# Substitutions in an antibody Fv against a Succinimonas DUF2835 family protein

The starting design is an antibody Fv that sits, mainly through its heavy chain, on a patch of helices and loops of a DUF2835 family protein from Succinimonas.

Target: MANNILTFSVSLSAEEVLAMYRGDIRRVMVITDNGLRVDINAQHFMNFTTRQGIHGRFRIVLDSNNKLVRMEKIG

Starting design: VH: QVQLQQPGAELVQPGTSVRLSCKASGYTITNYFMHWVKQRPGQGLEWIGEILPIFDYINYNEKFKTKATLTVDKSSSTAYMQLSSLTSEDSAVYYCTRYSFAYLSLDYWGQGTLVTVSA VL: DIQMTQSPASLSASVGETVTITCRASGNAGYGLAWYQQKQGKSPQLLVYNNEDLDDGVPSRFSGSESGTQYSLKINSLQPEDFGSYYCQHHFGGRPTFGSGTKLELK

Folding the sequences together gives this model.
């Protein structure tokens, strides 16, 4: 099956990540390196939480139905 | 493999304080909310508060803001709840429970500590 | 605050029957809803998360569903170990809100 691979940067403050835990922020909109706007369920970011929030470069793999298969931190 | 270990019972005097413990194993305690829940005999579940140690964040049900104090000792992987100025209304089972970000729910529960406040 | 209205408060049923328990949220519920089982003298245990997803080890006779602000837990072909109390729980604005509970008793 063909999968789409998209990369992007994320910078979410500790306050924003706390709002995700509280349910006030449920989706994170990102702009991919190739210019697409993608809305991602916030839960996929929560394993990357640090004291300073969530910061870094990420890769997502989408299946042929554009469903998120996995997300990886790449930098 | 995740476990939350609570002592079974505490018998305490009115007007005193008690500190309830919840020892976590099988995961890193600082990276998850720990919640505390009260259940009086024959009654339902009442949320007390939550603590997320990685952000030094604590949030209380307003009803419990002056009754309960939540802390975590990272070195012993133990969460604590202190109950102050005990009255008969505080006699209940108190659970600690872990919040799962993946499930947005309380996935592991301690066995509960029965607090009995008597003269 | 969002309130969870759970019904029925108690329910008597026989082994082998099918039962349904409901919760209704008073407003915009946010994320999905969880269901917990509490057997007499034990701590609650997670059964269902995200409205309909079964926790590991939960038998397939349990199923969760939603319609608008109404959420249901269905138990097909009750077994002796299914008797106890059931609670729904919604997490909104950082504050868990529990339903009042349903006591499922052997008829």
């Amino acid at each position: 099956m063909a999968n789409n691979i998209l990369t992007f940067s994320v910078s979410l403050s500790a306050e924003e990540v706390l709002a995700m835990y509280r349910g006030d922020i449920r989706r994170v909109m990102v702009i991919t390196d190739n210019g697409l706007r993608v809305d991602i369920n916030a839960q996929h970011f929560m394993n990357f939480t640090t004291r300073q929030g969530i910061h870094g470069r990420f890769r997502i793999v989408l299946d042929s139905n554009n469903k998120l298969v996995r997300m990886e931190k790449i930098g | 493999q995740v476990q939350l270990q609570q002592p079974g019972a505490e018998l305490v005097q009115p007007g005193t304080s008690v500190r309830l413990s919840c020892k976590a194993s099988g995961y890193t305690i600082t990276n998850y909310f720990m919640h505390w829940v009260k259940q009086r005999p024959g009654q339902g579940l009442e949320w007390i508060g939550e603590i997320l140690p990685i952000f030094d964040y604590i949030n209380y049900n307003e009803k419990f803001k002056t009754k309960a104090t939540l802390t975590v000792d990272k070195s012993s992987s133990t969460a604590y709840m202190q109950l102050s100025s005990l009255t008969s209304e505080d006699s209940a089972v108190y659970y600690c429970t872990r919040y799962s970000f993946a499930y947005l729910s309380l996935d592991y529960w301690g066995q509960g500590t029965l607090v009995t406040v008597s003269a | 605050d969002i309130q969870m209205t759970q019904s029925p408060a108690s329910l008597s049923a026989s082994v082998g029957e099918t039962v349904t328990i409901t919760c209704r949220a008073s407003g915009n519920a946010g994320y999905g809803l969880a269901w917990y089982q509490q057997k007499q003298g034990k701590s609650p245990q997670l059964l269902v998360y995200n409205n309909e997803d079964l926790d590991d080890g939960v038998p397939s006779r349990f199923s969760g569903s939603e319609s608008g602000t109404q959420y249901s837990l269905k138990i097909n072909s009750l077994q002796p170990e299914d008797f106890g109390s059931y609670y729904c729980q919604h997490h909104f604005g950082g504050r868990p809100t529990f339903g009042s509970g349903t006591k499922l008793e052997l008829k």

Numbering runs sequentially along each chain, without an antibody scheme. All structures and outcomes come from computational prediction, with nothing measured in a lab.

Heavy F33, L52, F55 and F101 gather around target Y21. In CDR-H2, heavy I54 rests on target R51, and heavy Y57 on target L18 and R22. Light G94 shares a backbone hydrogen bond with target R22.

## Variant 1: heavy Y57M + light Y31F

Heavy Y57 lies against target L18 and R22, while light Y31, in CDR-L1, has no consistent partner. The pair is predicted to weaken binding. No reliable pose emerges, so losing the heavy-chain ring is only a possible cause.

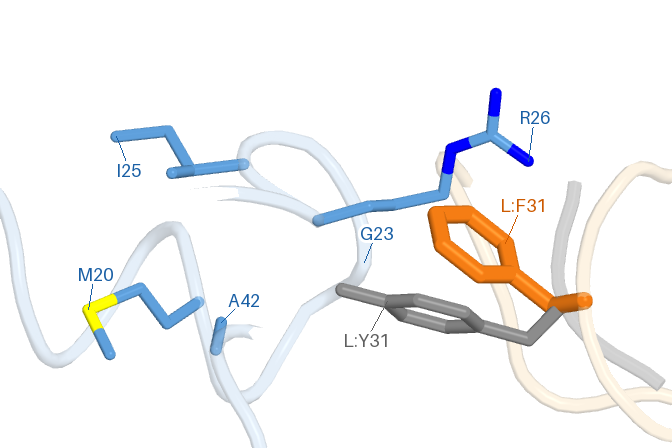
Light Y31F overlaid on the earlier pose near target M20, G23 and R26, with the old side chain gray, the new one orange and target residues blue. Only one of the repeated predictions is pictured each time, with dashes for its possible hydrogen bonds; some don't hold up in repeat predictions, and the text doesn't count them.

## Variant 2: heavy F33I

Heavy F33, in CDR-H1, touches target Y21. With isoleucine, predicted affinity is about the same, and the starting design stays. The contact survives, while light H91 reaches target Y21 and light F92 reaches target R26. A nonaromatic hydrophobic residue seems sufficient here.

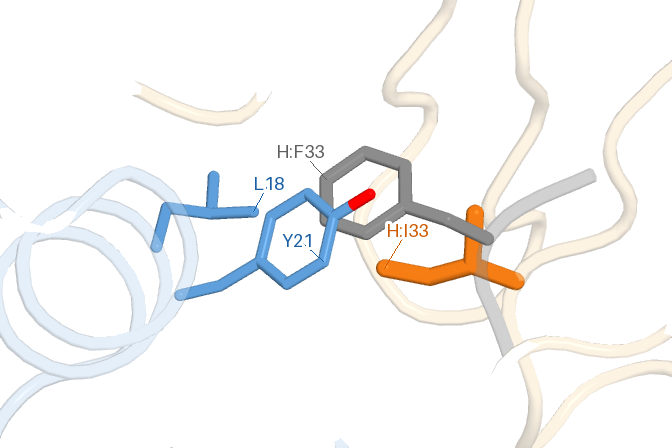
Heavy F33I beside target L18 and Y21.

## Variant 3: heavy I54D + light Y31P

Heavy I54 leans on target R51, and light Y31 makes no lasting contact. This variant is expected to be a weaker binder. Its placement is uncertain: a charge may suit the hydrophobic tip of CDR-H2 poorly, or proline may distort CDR-L1.

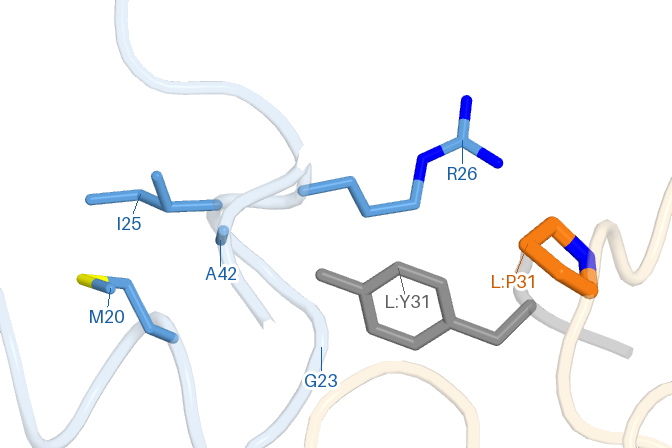
Light Y31P overlaid on the earlier pose near target G23, I25 and R26.

## Variant 4: heavy Y57D + heavy F101L

Heavy Y57 covers target L18 and R22, and heavy F101, in CDR-H3, covers target Y21 and M46. The substitutions are predicted to be harmless but bring no gain, so neither is kept.

The aspartate retains target L18 and forms a salt bridge with R22, while the leucine adds target M20, A42 and Q43. Heavy N31 gains a backbone hydrogen bond to target Y21, and light Y31 meets target D24. These additions may merely offset the lost rings.

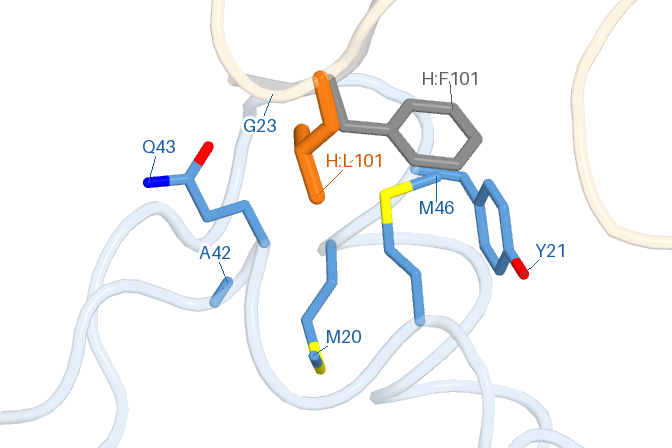
Heavy F101L among target M20, Y21, Q43 and M46, with the old binder overlaid on the new pose.

## Variant 5: heavy N31Q + light Y31Q

Neither CDR1 residue holds the target consistently. Together, the glutamines are predicted to strengthen binding, making this the best design so far. Heavy Q31 hydrogen-bonds to target Y21, plausibly because it reaches farther than asparagine. Light Q31 finds no regular partner, but its contribution cannot be separated out.

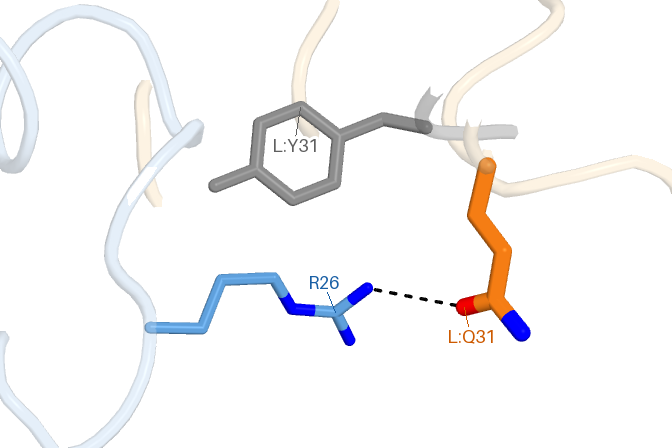
Light Y31Q near target R26, with the old binder overlaid on the new pose.

## Variant 6: heavy Y103F

Heavy Y103 sits in CDR-H3 without a stable target contact. Removing its hydroxyl leaves predicted affinity essentially unchanged, and the tyrosine stays. Phenylalanine is equally unengaged, which likely explains the result.

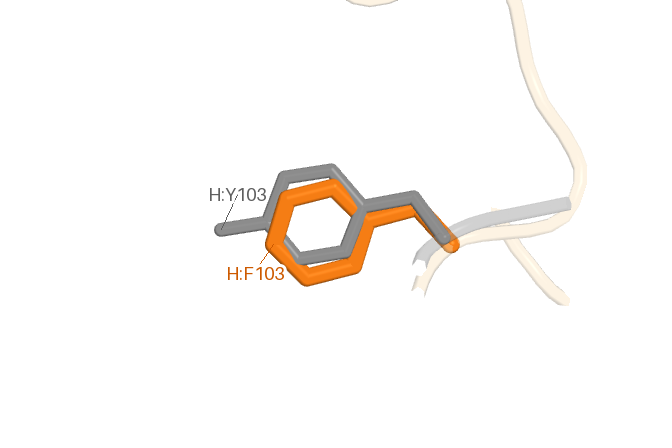
Heavy Y103F, with no target residue close enough to draw.

## Variant 7: heavy F55P

In the best design so far, heavy F55 spans target A14, V17, L18, Y21, T49 and R51. Proline is predicted to weaken binding greatly. The complex cannot be modelled reliably, but proline probably leaves this largely hydrophobic patch uncovered and may bend CDR-H2.

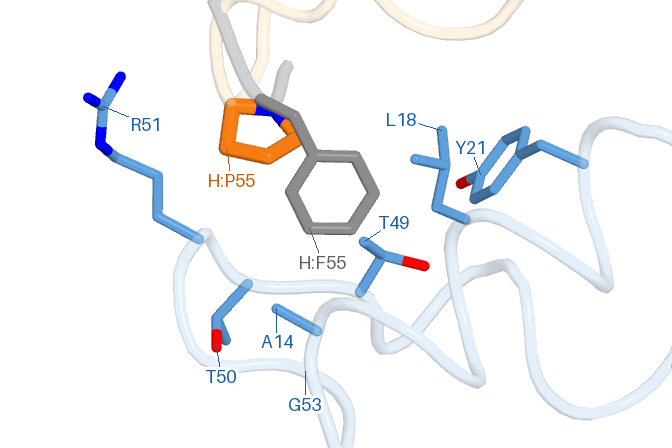
Heavy F55P overlaid on the earlier pose near target A14, L18, Y21 and R51.

## Variant 8: heavy F33Y + light R95L

Heavy F33 now touches target L18, Y21 and R22, whereas light R95, in CDR-L3, has no persistent contact. Predicted affinity is lower for this pair. Without a dependable pose, an awkwardly buried hydroxyl and a disturbed CDR-L3 both remain possible.

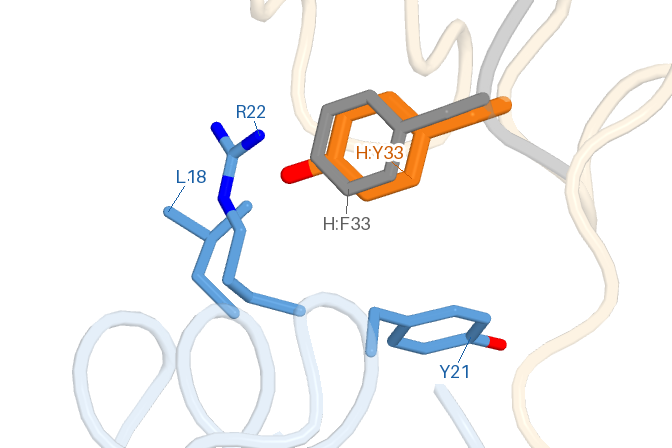
Heavy F33Y beside target L18, Y21 and R22.

## Variant 9: heavy L52Y + heavy A102T

Heavy L52 presses on target Y21, and heavy A102 just grazes target Q43. The variant is expected to bind about equally well and is not carried forward.

The pose shifts: the tyrosine meets target T49, and the threonine hydrogen-bonds to target N47. Heavy H35 and E50 replace heavy Q31 as hydrogen-bond partners of target Y21, while heavy F33 loses target L18 and R22. Gains and losses appear to cancel.

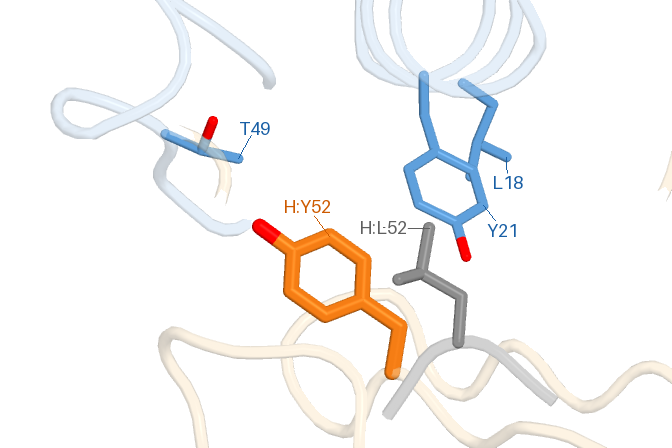
Heavy L52Y near target L18, Y21 and T49.

## Variant 10: heavy E50W + heavy Y99F

Both residues hold target R22: heavy E50 by a salt bridge, heavy Y99 by packing and a hydrogen bond to its backbone. Replacing them is predicted to be very harmful, and no trustworthy pose results. Phenylalanine lacks the bonding hydroxyl and tryptophan may crowd the site, but either or both could be responsible.

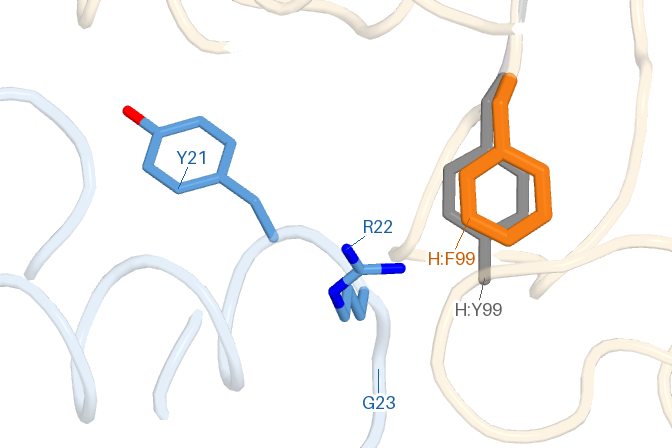
Heavy Y99F overlaid on the earlier pose near target Y21, R22 and G23.

## Variant 11: heavy F33Q + heavy F55P

These rings share target L18 and Y21, with heavy F55 extending to target T49 and R51. The variant is expected to be a much weaker binder, and its position is unresolved. Proline alone already gives a large predicted loss, so the glutamine's effect is unknown.

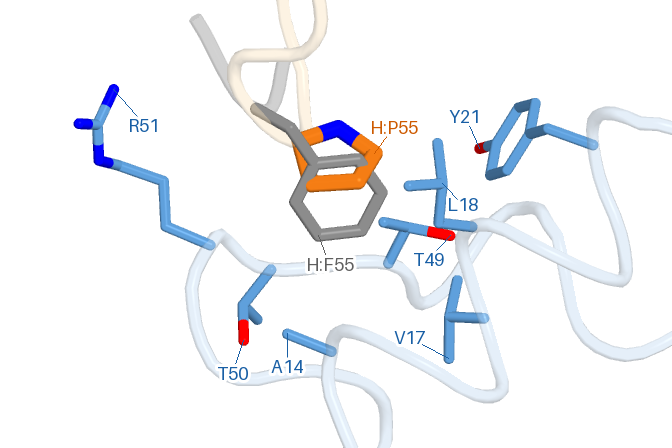
Heavy F55P overlaid on the earlier pose near target V17, L18, Y21 and T49.

## Variant 12: heavy F55L

Leucine replaces the ring lying across target A14, V17, L18, Y21, T49 and R51. Predicted affinity is higher, and the substitution joins both glutamines in the best design so far.

Leucine keeps target V17, L18, T49 and R51 but gives up A14 and Y21, and heavy Q31 loses its hydrogen bond. The contacts do not explain the gain, though a smaller hydrophobic side chain may fit more comfortably.

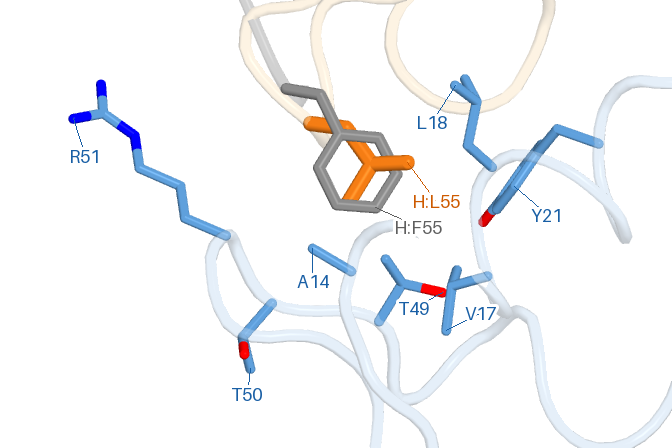
Heavy F55L among target V17, L18, T49 and R51.

## Variant 13: heavy L52A + heavy F101M

Both residues touch target Y21. Heavy F101 also contacts target Q43 and M46 and makes a backbone hydrogen bond to target R26. The pair is predicted to weaken binding sharply.

Alanine loses hold of the target, while methionine lies against target M20, Y21, A42, Q43 and M46. Target Y21 gains heavy L55 and Y99 as partners but loses heavy I54. A gap at heavy position 52 is a plausible cause, although no variant isolates it.

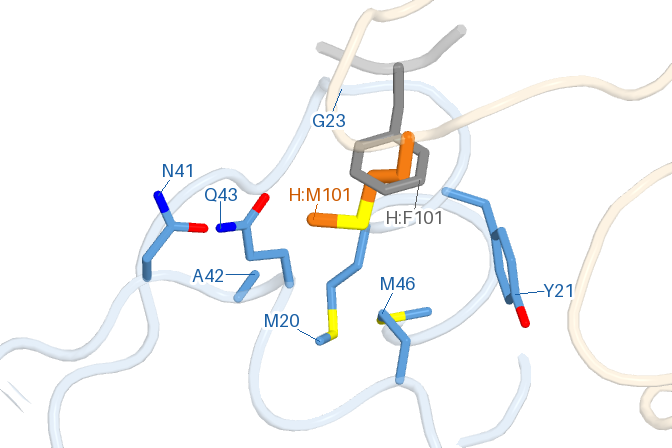
Heavy F101M among target M20, Y21, Q43 and M46.

## Variant 14: heavy E50R + heavy F101V

Heavy E50 pairs with target R22, and heavy F101 rests on target Y21, Q43 and M46. The combination is predicted to be neutral and is not kept.

Arginine only brushes target R22, and valine retains just target Q43 and M46. Heavy F33 loses target L18, and heavy Y57 loses its hydrogen bond to target R22. The contacts leave this tolerance unexplained, but the salt bridge seems dispensable.

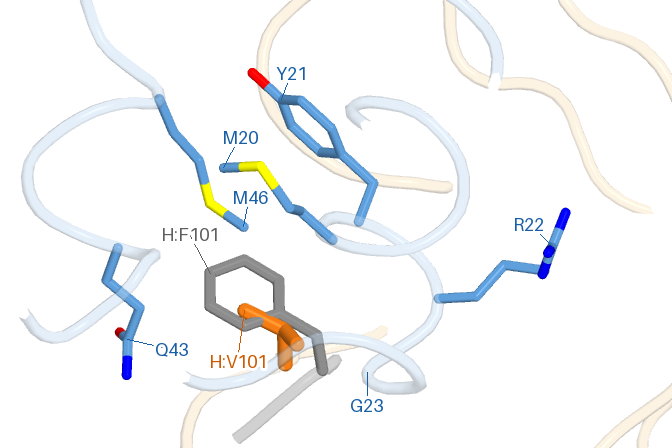
Heavy F101V near target Y21, Q43 and M46.

## Variant 15: heavy I54V + heavy L104R

Heavy I54 now sits on target Y21 and T49, and heavy L104, in CDR-H3, on target G23. These substitutions are predicted to be helpful, and both are kept.

The old contacts persist, arginine adds a salt bridge to target D24, and heavy Q31 regains its hydrogen bond to target Y21. The charge pair is a likely contributor, though valine may also help.

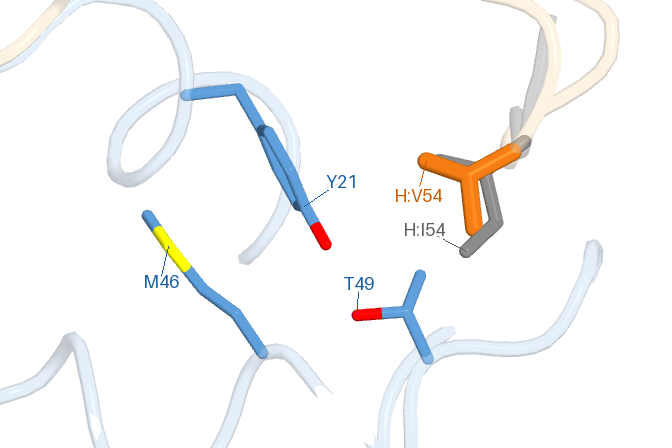
Heavy I54V beside target Y21, M46 and T49.

## Heavy N31Q + I54V + F55L + L104R, with light Y31Q

Variant 15 is the best overall, with a confidently modelled interface and much higher predicted affinity than the start.

Final design: VH: QVQLQQPGAELVQPGTSVRLSCKASGYTITQYFMHWVKQRPGQGLEWIGEILPVLDYINYNEKFKTKATLTVDKSSSTAYMQLSSLTSEDSAVYYCTRYSFAYRSLDYWGQGTLVTVSA VL: DIQMTQSPASLSASVGETVTITCRASGNAGQGLAWYQQKQGKSPQLLVYNNEDLDDGVPSRFSGSESGTQYSLKINSLQPEDFGSYYCQHHFGGRPTFGSGTKLELK

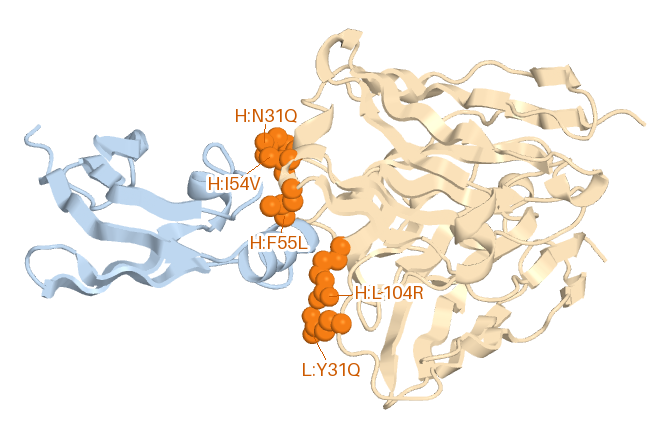
The whole final complex, with the target pale blue, the binder pale orange and side chains that differ from the start as orange spheres.

## What this target wants from a binder

The predictions favor hydrophobic side chains around target Y21 at heavy 33, 52, 54 and 101, with heavy Q31 offering a hydrogen bond. At heavy 55, facing target V17 and L18, they prefer leucine to phenylalanine, the only gain traced to a single substitution.

Polar contacts surround this core. Heavy Y57, Y99 and the apparently replaceable E50 hold target R22, while heavy F101 and A102 make backbone hydrogen bonds to target R26. Heavy D56 pairs with target R51, and heavy R104 with target D24.

The predictions most clearly disfavor proline at heavy 55. They also weigh strongly against heavy L52A + F101M and heavy E50W + Y99F, and less severely against the pairs containing heavy Y57M, I54D or F33Y, though none of those losses can be assigned to one substitution.